Edits to a minibinder against a Bacillales prophage protein

The target is a prophage protein from Bacillales.

Target sequence: MKRGIQFEVPNEWGSHLGEALKPFNISNFDWYNGGEEAYRLTEGVMEPLFHGEMYGMKGEDLSKILQSTFSYIIFADFKAYPQGESTKDVLTYEEFLNSQCQLIVLVVDSSYVAVYCKDTEMLNLIYQNAVEKRYEKVKYITNENDTRTKLSAW

Starting binder sequence: LDEALRSGRPVMAEVRDVETGEERFAVLKVNDDDRVVLSNTRSRPLPRVELGGEVFTVTRSGTSYVVDNADRLDVSKVDVVLPR

The predicted pose of the binder on its target:
Amino acid sequence: MKRGIQFEVPNEWGSHLGEALKPFNISNFDWYNGGEEAYRLTEGVMEPLFHGEMYGMKGEDLSKILQSTFSYIIFADFKAYPQGESTKDVLTYEEFLNSQCQLIVLVVDSSYVAVYCKDTEMLNLIYQNAVEKRYEKVKYITNENDTRTKLSAW
Amino acid sequence: LDEALRSGRPVMAEVRDVETGEERFAVLKVNDDDRVVLSNTRSRPLPRVELGGEVFTVTRSGTSYVVDNADRLDVSKVDVVLPR
Repeated sequence: MKRGIQFEVPNEWGSHLGEALKPFNISNFDWYNGGEEAYRLTEGVMEPLFHGEMYGMKGEDLSKILQSTFSYIIFADFKAYPQGESTKDVLTYEEFLNSQCQLIVLVVDSSYVAVYCKDTEMLNLIYQNAVEKRYEKVKYITNENDTRTKLSAW
Repeated sequence: LDEALRSGRPVMAEVRDVETGEERFAVLKVNDDDRVVLSNTRSRPLPRVELGGEVFTVTRSGTSYVVDNADRLDVSKVDVVLPR
């Protein structure tokens, strides 16, 4: 049973998370913001990538930030809900399955990415994209191998 | 560069884990308690790191690690040149 995928992106500036999630239409969802630490460059100066989105984020705004901004994301905890649904945190896989949340993306230490998704075809597309991008240690997260106790980047 | 860190601006740094020799990019900044913290270390605790050729002890604080004795830190020796 596939729960998700995990892989390692380069520890460097770029748009790695947006590229990693390219098959998923970020803009069509409302997002719970579980927290982040991320930066953008403006004329050689590091600035916060996000500006106080302490509750929800619109998918169009998130998509623009992740896919078109040169950035360095250290931590991210983002959880996608169908538009119009109230967003909230989910911390266990059982909670995820019993919620309206469709996809969870977690970034730890700039390189370690985990994506949980209810749609298996979407997981396959994200997996293939990760292989094409030549990310390291790409593998499925399954019922048998998932050792994560909390669906959180924190 | 010291002025950038004191103003609350983050500084990109290259760190070496003293125990493993592993190098990675991380971010140095001053937190709300006026402590120098190092990001990018949560998944692997780094009790001792090399920054700019000097070894520091690092104590965990939440998702960041506090650099002990940061008075010795010379930011000009740790700053990574960023693209413009």

All structures and binding outcomes described here are computational predictions, not measurements.

(1) The starting design is the first incumbent, and an incumbent stays until a mutant outperforms it. The edits are A to Y at position 26 and K to A at position 29, both in the binder's second strand. A26 grazes target Y72, while K29 forms a salt bridge with target E37 and a hydrogen bond with target Y39. Predicted binding worsens sharply. No reliable complex emerges. Alanine cannot pair with E37, which may contribute, as may the bulk of the tyrosine.

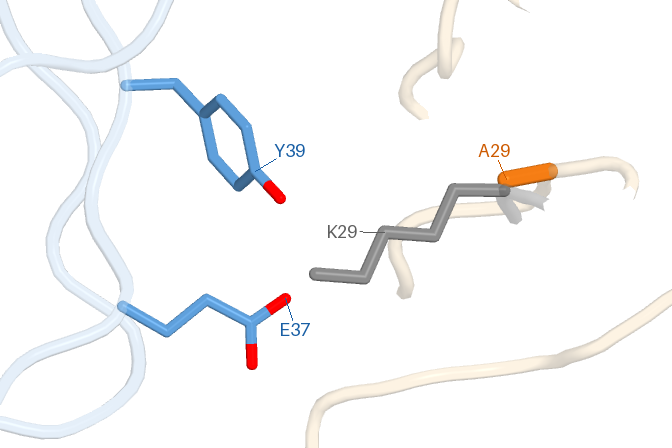
K to A at position 29 beside target E37 and Y39, with the old side chain gray, the new one orange and target residues blue. Here and below, any dashes link polar atoms that lie close in one sampled model; a bond that most other predictions lack is treated as absent in the text.

(2) The edits are P to S at position 10 and K to I at position 29. Loop residue P10 rests against target Y39 and M46, and K29 pairs with target E37. The mutant is expected to lose much of its affinity. Its placement is uncertain, but the edits plausibly remove both a nonpolar contact and a charge pair.

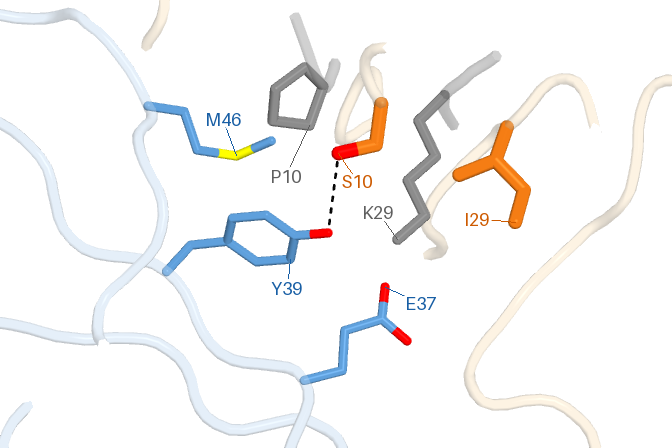
P to S at position 10 and K to I at position 29, with target E37, Y39 and M46.

(3) This mutant combines F to R at position 25, V to M at position 27 and L to A at position 82. The F25 backbone hydrogen-bonds to target N11 and Y72, V27 sits among target Y39, M46, Y72 and I74, and L82 touches target L41 and M46. The modelled complex is likely looser than the incumbent's. Its geometry is unresolved; methionine may crowd the space that valine fills, and alanine offers less nonpolar surface than leucine.

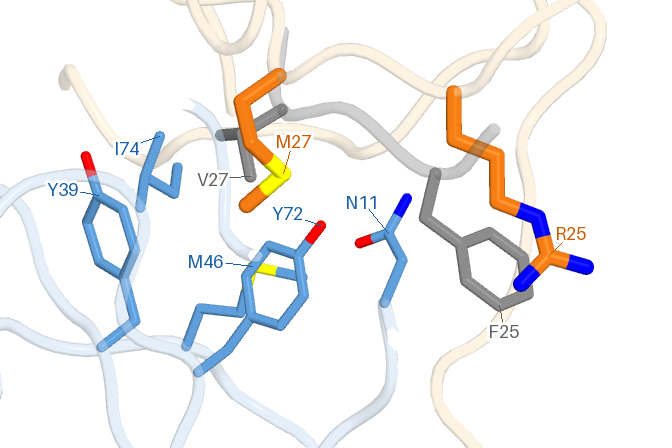
V to M at position 27 and F to R at position 25, with target N11, Y39, M46, Y72 and I74.

(4) The edits are V to L at position 27 and R to D at position 42. V27 occupies the target's hydrophobic patch, while loop residue R42 lies against target F75 and W154 and hydrogen-bonds through its backbone to target D109. Next to the incumbent, the mutant is predicted to bind far worse. No dependable binding mode appears. Repulsion between the new aspartate and D109 is one possible cause, and a poorly fitting leucine is another.

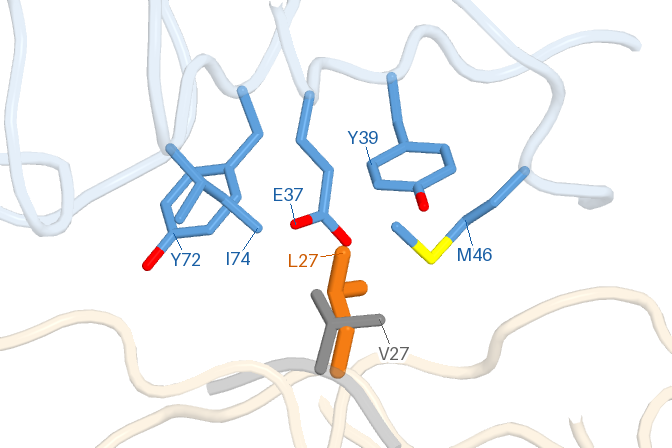
V to L at position 27, with target E37, Y39, M46, Y72 and I74.

(5) One binder loop receives N to K at position 40, T to H at position 41 and S to K at position 43. N40 hydrogen-bonds to target Y72 and S110, and T41 and S43 to target D109. Computed binding worsens. The binder cannot be placed reliably. Although lysines complement D109 in charge, larger side chains may disrupt this closely fitted loop.

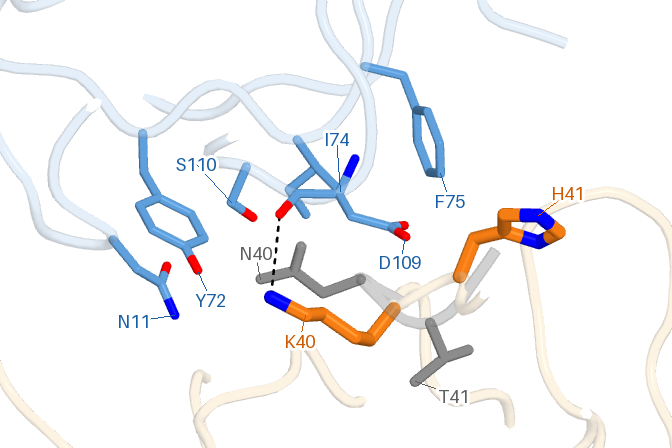
N to K at position 40 and T to H at position 41, with target Y72, I74, D109 and S110.

(6) The edits are M to R at position 12 and T to P at position 41. M12, in the first strand, nestles against target W13, M46 and Y72, and the T41 backbone bonds to target D109. A large loss of affinity is predicted. No clear pose results. Arginine brings charge to a nonpolar site and proline lacks a backbone amide hydrogen, so either could be responsible.

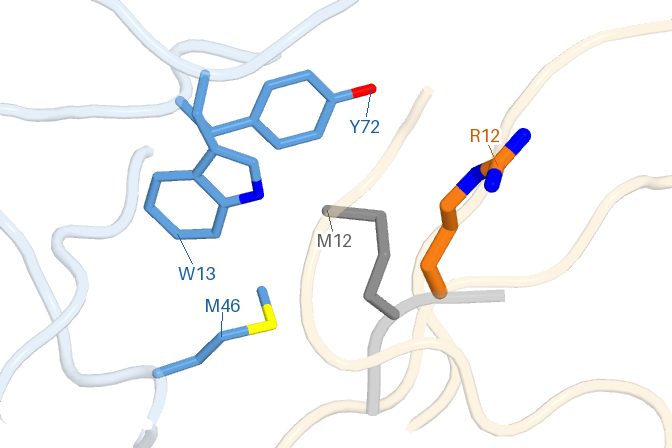
M to R at position 12, with target W13, M46 and Y72.

(7) This mutant carries N to D at position 40 and R to L at position 84. N40 bonds to target Y72 and S110 and touches target I74 and D109, whereas the terminal R84 has no lasting contact. The complex is predicted to be looser than the incumbent's. Its arrangement is uncertain, though a negative charge beside D109 is probably unfavorable.

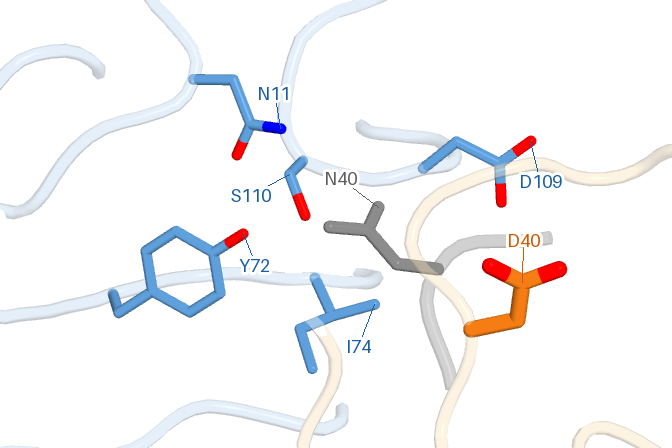
N to D at position 40, with target Y72, I74, D109 and S110.

(8) The edits are F to Y at position 25 and R to M at position 42. F25 makes backbone bonds to target N11 and Y72, and R42 engages target F75, D109 and W154. Compared with the incumbent, the mutant is expected to bind worse. Y25 only brushes N11, M42 only brushes D109, and binder S43 loses its bonds to D109. Both anchoring points appear to loosen, but the two edits' effects cannot be separated.

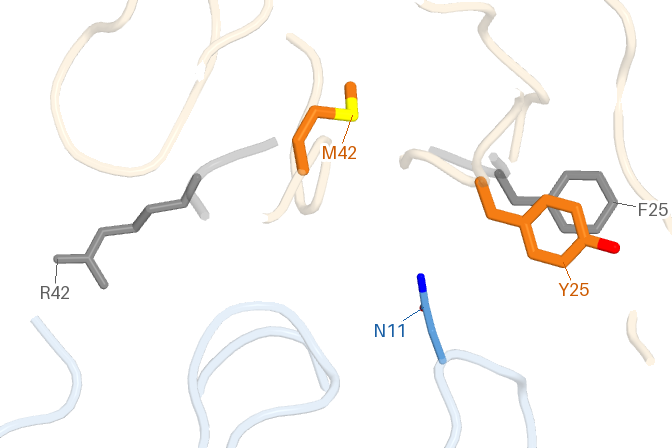
R to M at position 42 and F to Y at position 25, with target N11 and the old binder superimposed on the new pose.

(9) The edits are E to D at position 19, V to L at position 27 and K to R at position 29. Loop residue E19 has no stable partner, V27 fills the hydrophobic patch, and K29 bonds to target E37 and Y39. Modelled binding worsens greatly. No trustworthy pose is found. All three edits are conservative, which suggests that position 27, position 29 or both are sensitive to shape.

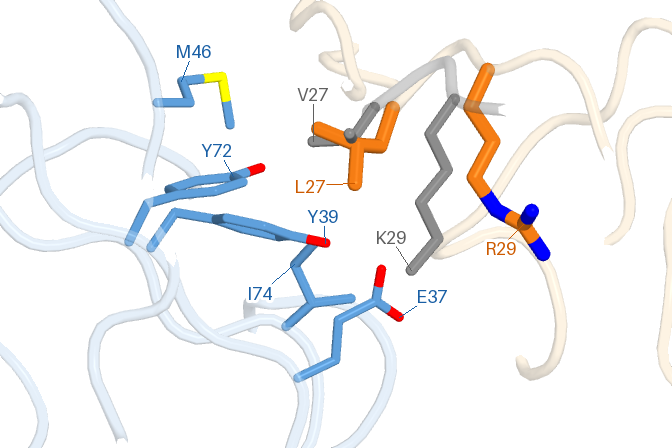
V to L at position 27 and K to R at position 29, with target E37, Y39, M46, Y72 and I74.

(10) This mutant pairs M to V at position 12 with K to N at position 29. M12 contacts target W13, M46 and Y72, and K29 reaches target E37 and Y39. The mutant is predicted to lose a great deal of affinity. Its contacts are undetermined; both replacements may be too short, and asparagine cannot form a salt bridge.

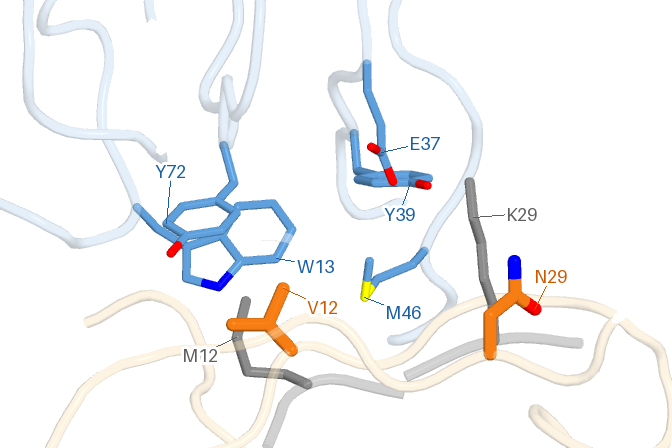
M to V at position 12 and K to N at position 29, with target W13, E37, Y39, M46 and Y72.

(11) The edits are F to L at position 25 and N to G at position 40. F25 leans on target N11 and makes backbone bonds to it and to target Y72, while N40 bonds to target Y72 and S110. The modelled complex is likely tighter than the incumbent's, and both edits are carried forward. L25 retains the backbone bonds and adds packing against Y72. G40 gives up the asparagine's bonds, and binder S39 and L82 lose contact with target I74 and M46, respectively. A better-fitting leucine or a less strained loop may outweigh these losses.

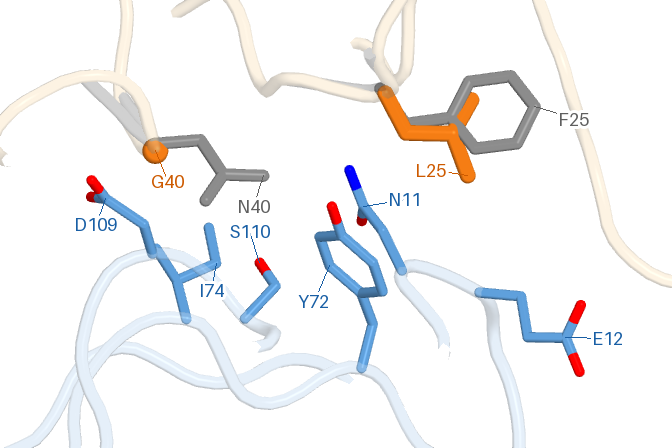
N to G at position 40 and F to L at position 25, with target N11, Y72, I74, D109 and S110.

(12) The new incumbent receives L to I at position 25 and R to L at position 42. L25 bonds to target N11 and Y72; R42 lies against target F75 and W154 and bonds to target D109 and A153. Next to the incumbent, the mutant is computed to bind much worse. I25 still touches its partners but loses the backbone bonds, and L42 disengages. Binder S43 trades its side-chain bond to D109 for one to target Y112. Branching near the backbone may distort the strand, and leucine probably lacks arginine's reach.

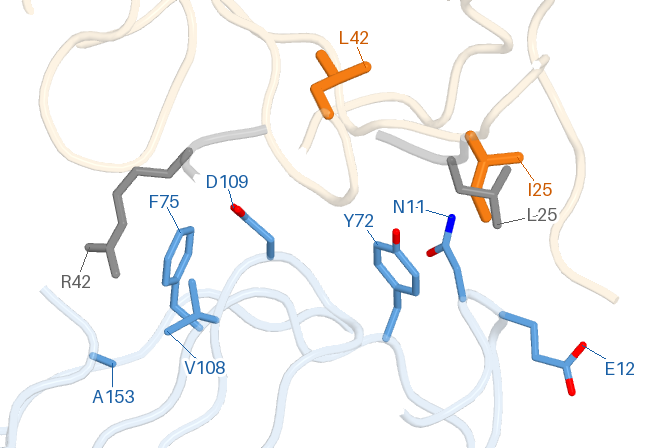
L to I at position 25 and R to L at position 42, with target N11, Y72, F75, D109 and A153.

(13) The edits are R to S at position 9 and S to H at position 39. Loop residue R9 skims target V45, and S39, in the third strand, hydrogen-bonds to target E37. Predicted binding worsens. S9 makes no lasting contact, while H39 keeps the bond and also presses against E37. These contacts do not readily explain the decline.

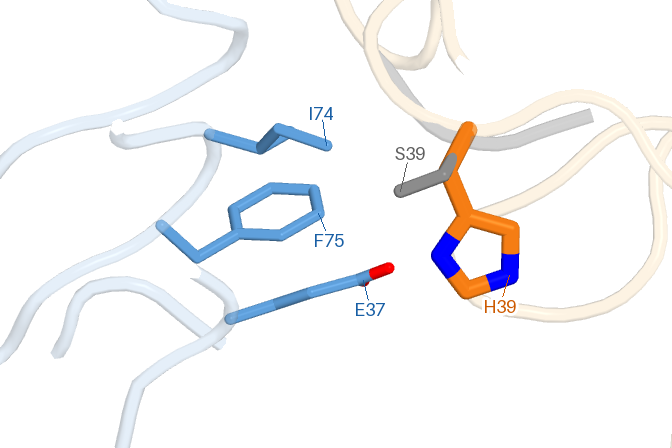
S to H at position 39, with target E37, I74 and F75.

(14) This mutant combines R to T at position 24, G to N at position 40 and T to H at position 41. R24 and T41 hydrogen-bond to target D109, which G40 only grazes. Affinity is expected to fall steeply. N40 recovers its bonds to target Y72 and S110, but T24 bonds to target N11 instead of D109, and H41 scarcely reaches D109. The lost bonds to D109 may matter more than those gained.

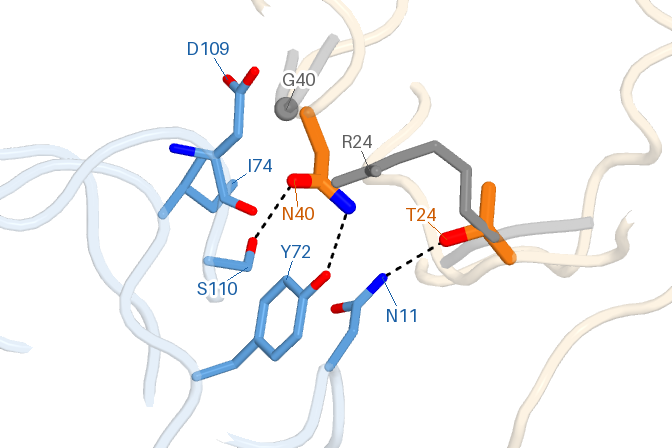
G to N at position 40 and R to T at position 24, with target N11, Y72, D109 and S110.

(15) The edits are E to T at position 23, in the second strand, and T to L at position 63, in a loop. Neither residue consistently touches the target in the incumbent. The computed complex is likely tighter, and this mutant becomes the incumbent. The new residues also lack steady contacts, although binder S43 now rests against target Y112. The effect may be indirect, as the contacts offer no clear explanation.

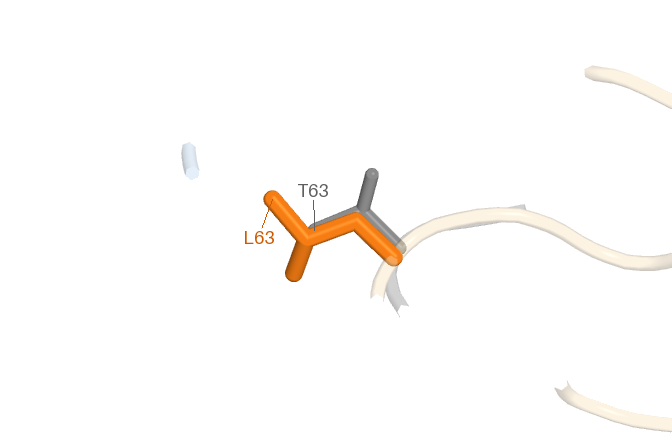
T to L at position 63, with no target residue near enough to draw.

(16) The edits are A to R at position 4, V to A at position 80 and V to L at position 81. A4 is in the first helix and the valines are in the C-terminal loop, all without stable target contacts. Relative to the incumbent, the mutant is predicted to bind better, and all three edits are kept. Of the new residues, only L81 reaches the target, at M46. Its longer side chain plausibly extends the hydrophobic interface, though its contribution is not isolated.

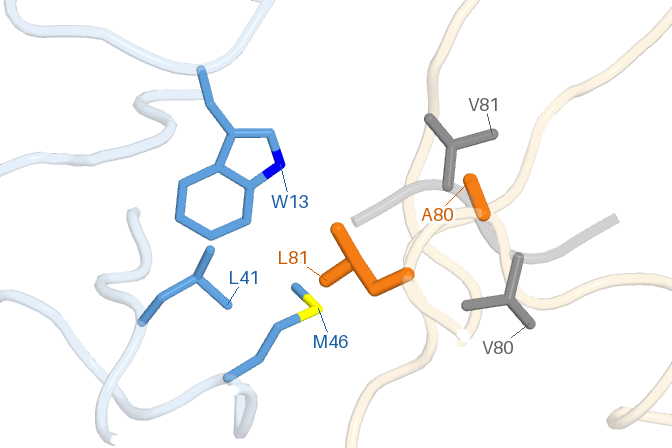
V to L at position 81 and V to A at position 80, with target W13, L41 and M46.

(17) The edits are R to Y at position 9, S to F at position 39 and R to N at position 42. R9 skims target V45, S39 bonds to target E37, and R42 engages target F75, D109, A153 and W154. Modelled binding worsens sharply. Y9 has no steady partner, F39 exchanges the E37 bond for packing against target I74 and F75, and N42 keeps only the backbone bond to D109. Binder T41 and L81 lose their holds on target D109 and M46. New contacts elsewhere, including binder L63 against target W154, apparently fail to compensate.

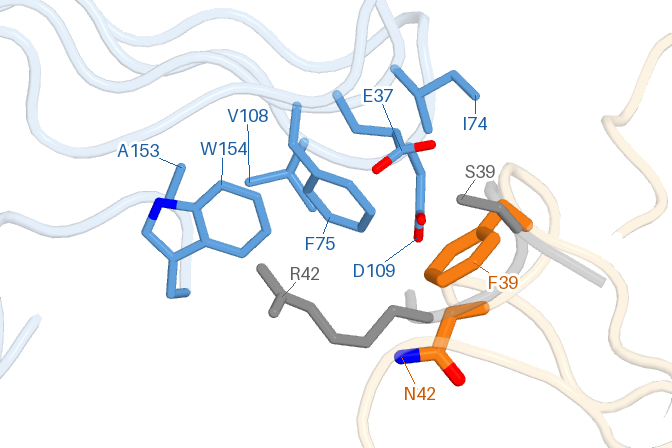
R to N at position 42 and S to F at position 39, with target E37, I74, F75, D109, A153 and W154.

The best design is mutant 16, which is predicted to bind far better than the start, with a confidently modelled interface. It carries L25 and G40 from mutant 11, T23 and L63 from mutant 15, and its own R4, A80 and L81.

Final binder sequence: LDERLRSGRPVMAEVRDVETGETRLAVLKVNDDDRVVLSGTRSRPLPRVELGGEVFTVTRSGLSYVVDNADRLDVSKVDALLPR

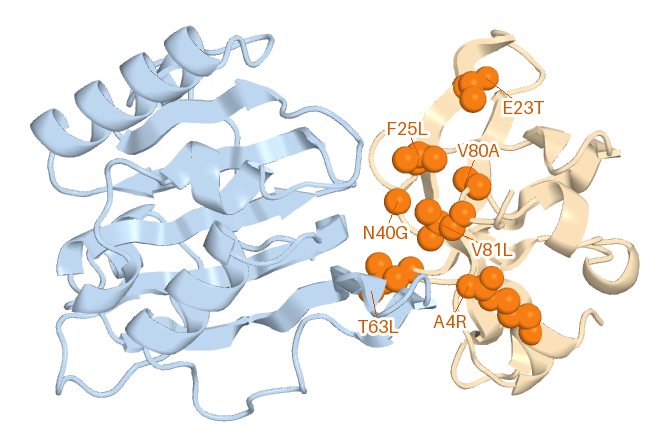
The final complex, with the target pale blue, the binder pale orange and side chains that differ from the start as orange spheres.

The predictions favor a binder that covers the target's W13, Y39, M46, Y72 and I74 with well-fitted nonpolar side chains: proline at position 10, methionine at 12, valine at 27 and leucine at 25 and 81. Position 25 also supplies backbone bonds to target N11 and Y72. Target E37 is best served by lysine at 29 and a small polar serine at 39. Target D109 is held by binder R24, T41, R42 and S43, with glycine accommodated at 40, and the long arginine at 42 also reaches target F75, A153 and W154. Because every mutant combines edits, these individual preferences are inferences. Within that limit, the predictions disfavor replacing binder M12, K29 or R42, enlarging V27 or S39, placing acidic residues near target D109, and disturbing the backbone bonds at binder positions 25 and 41 to 43.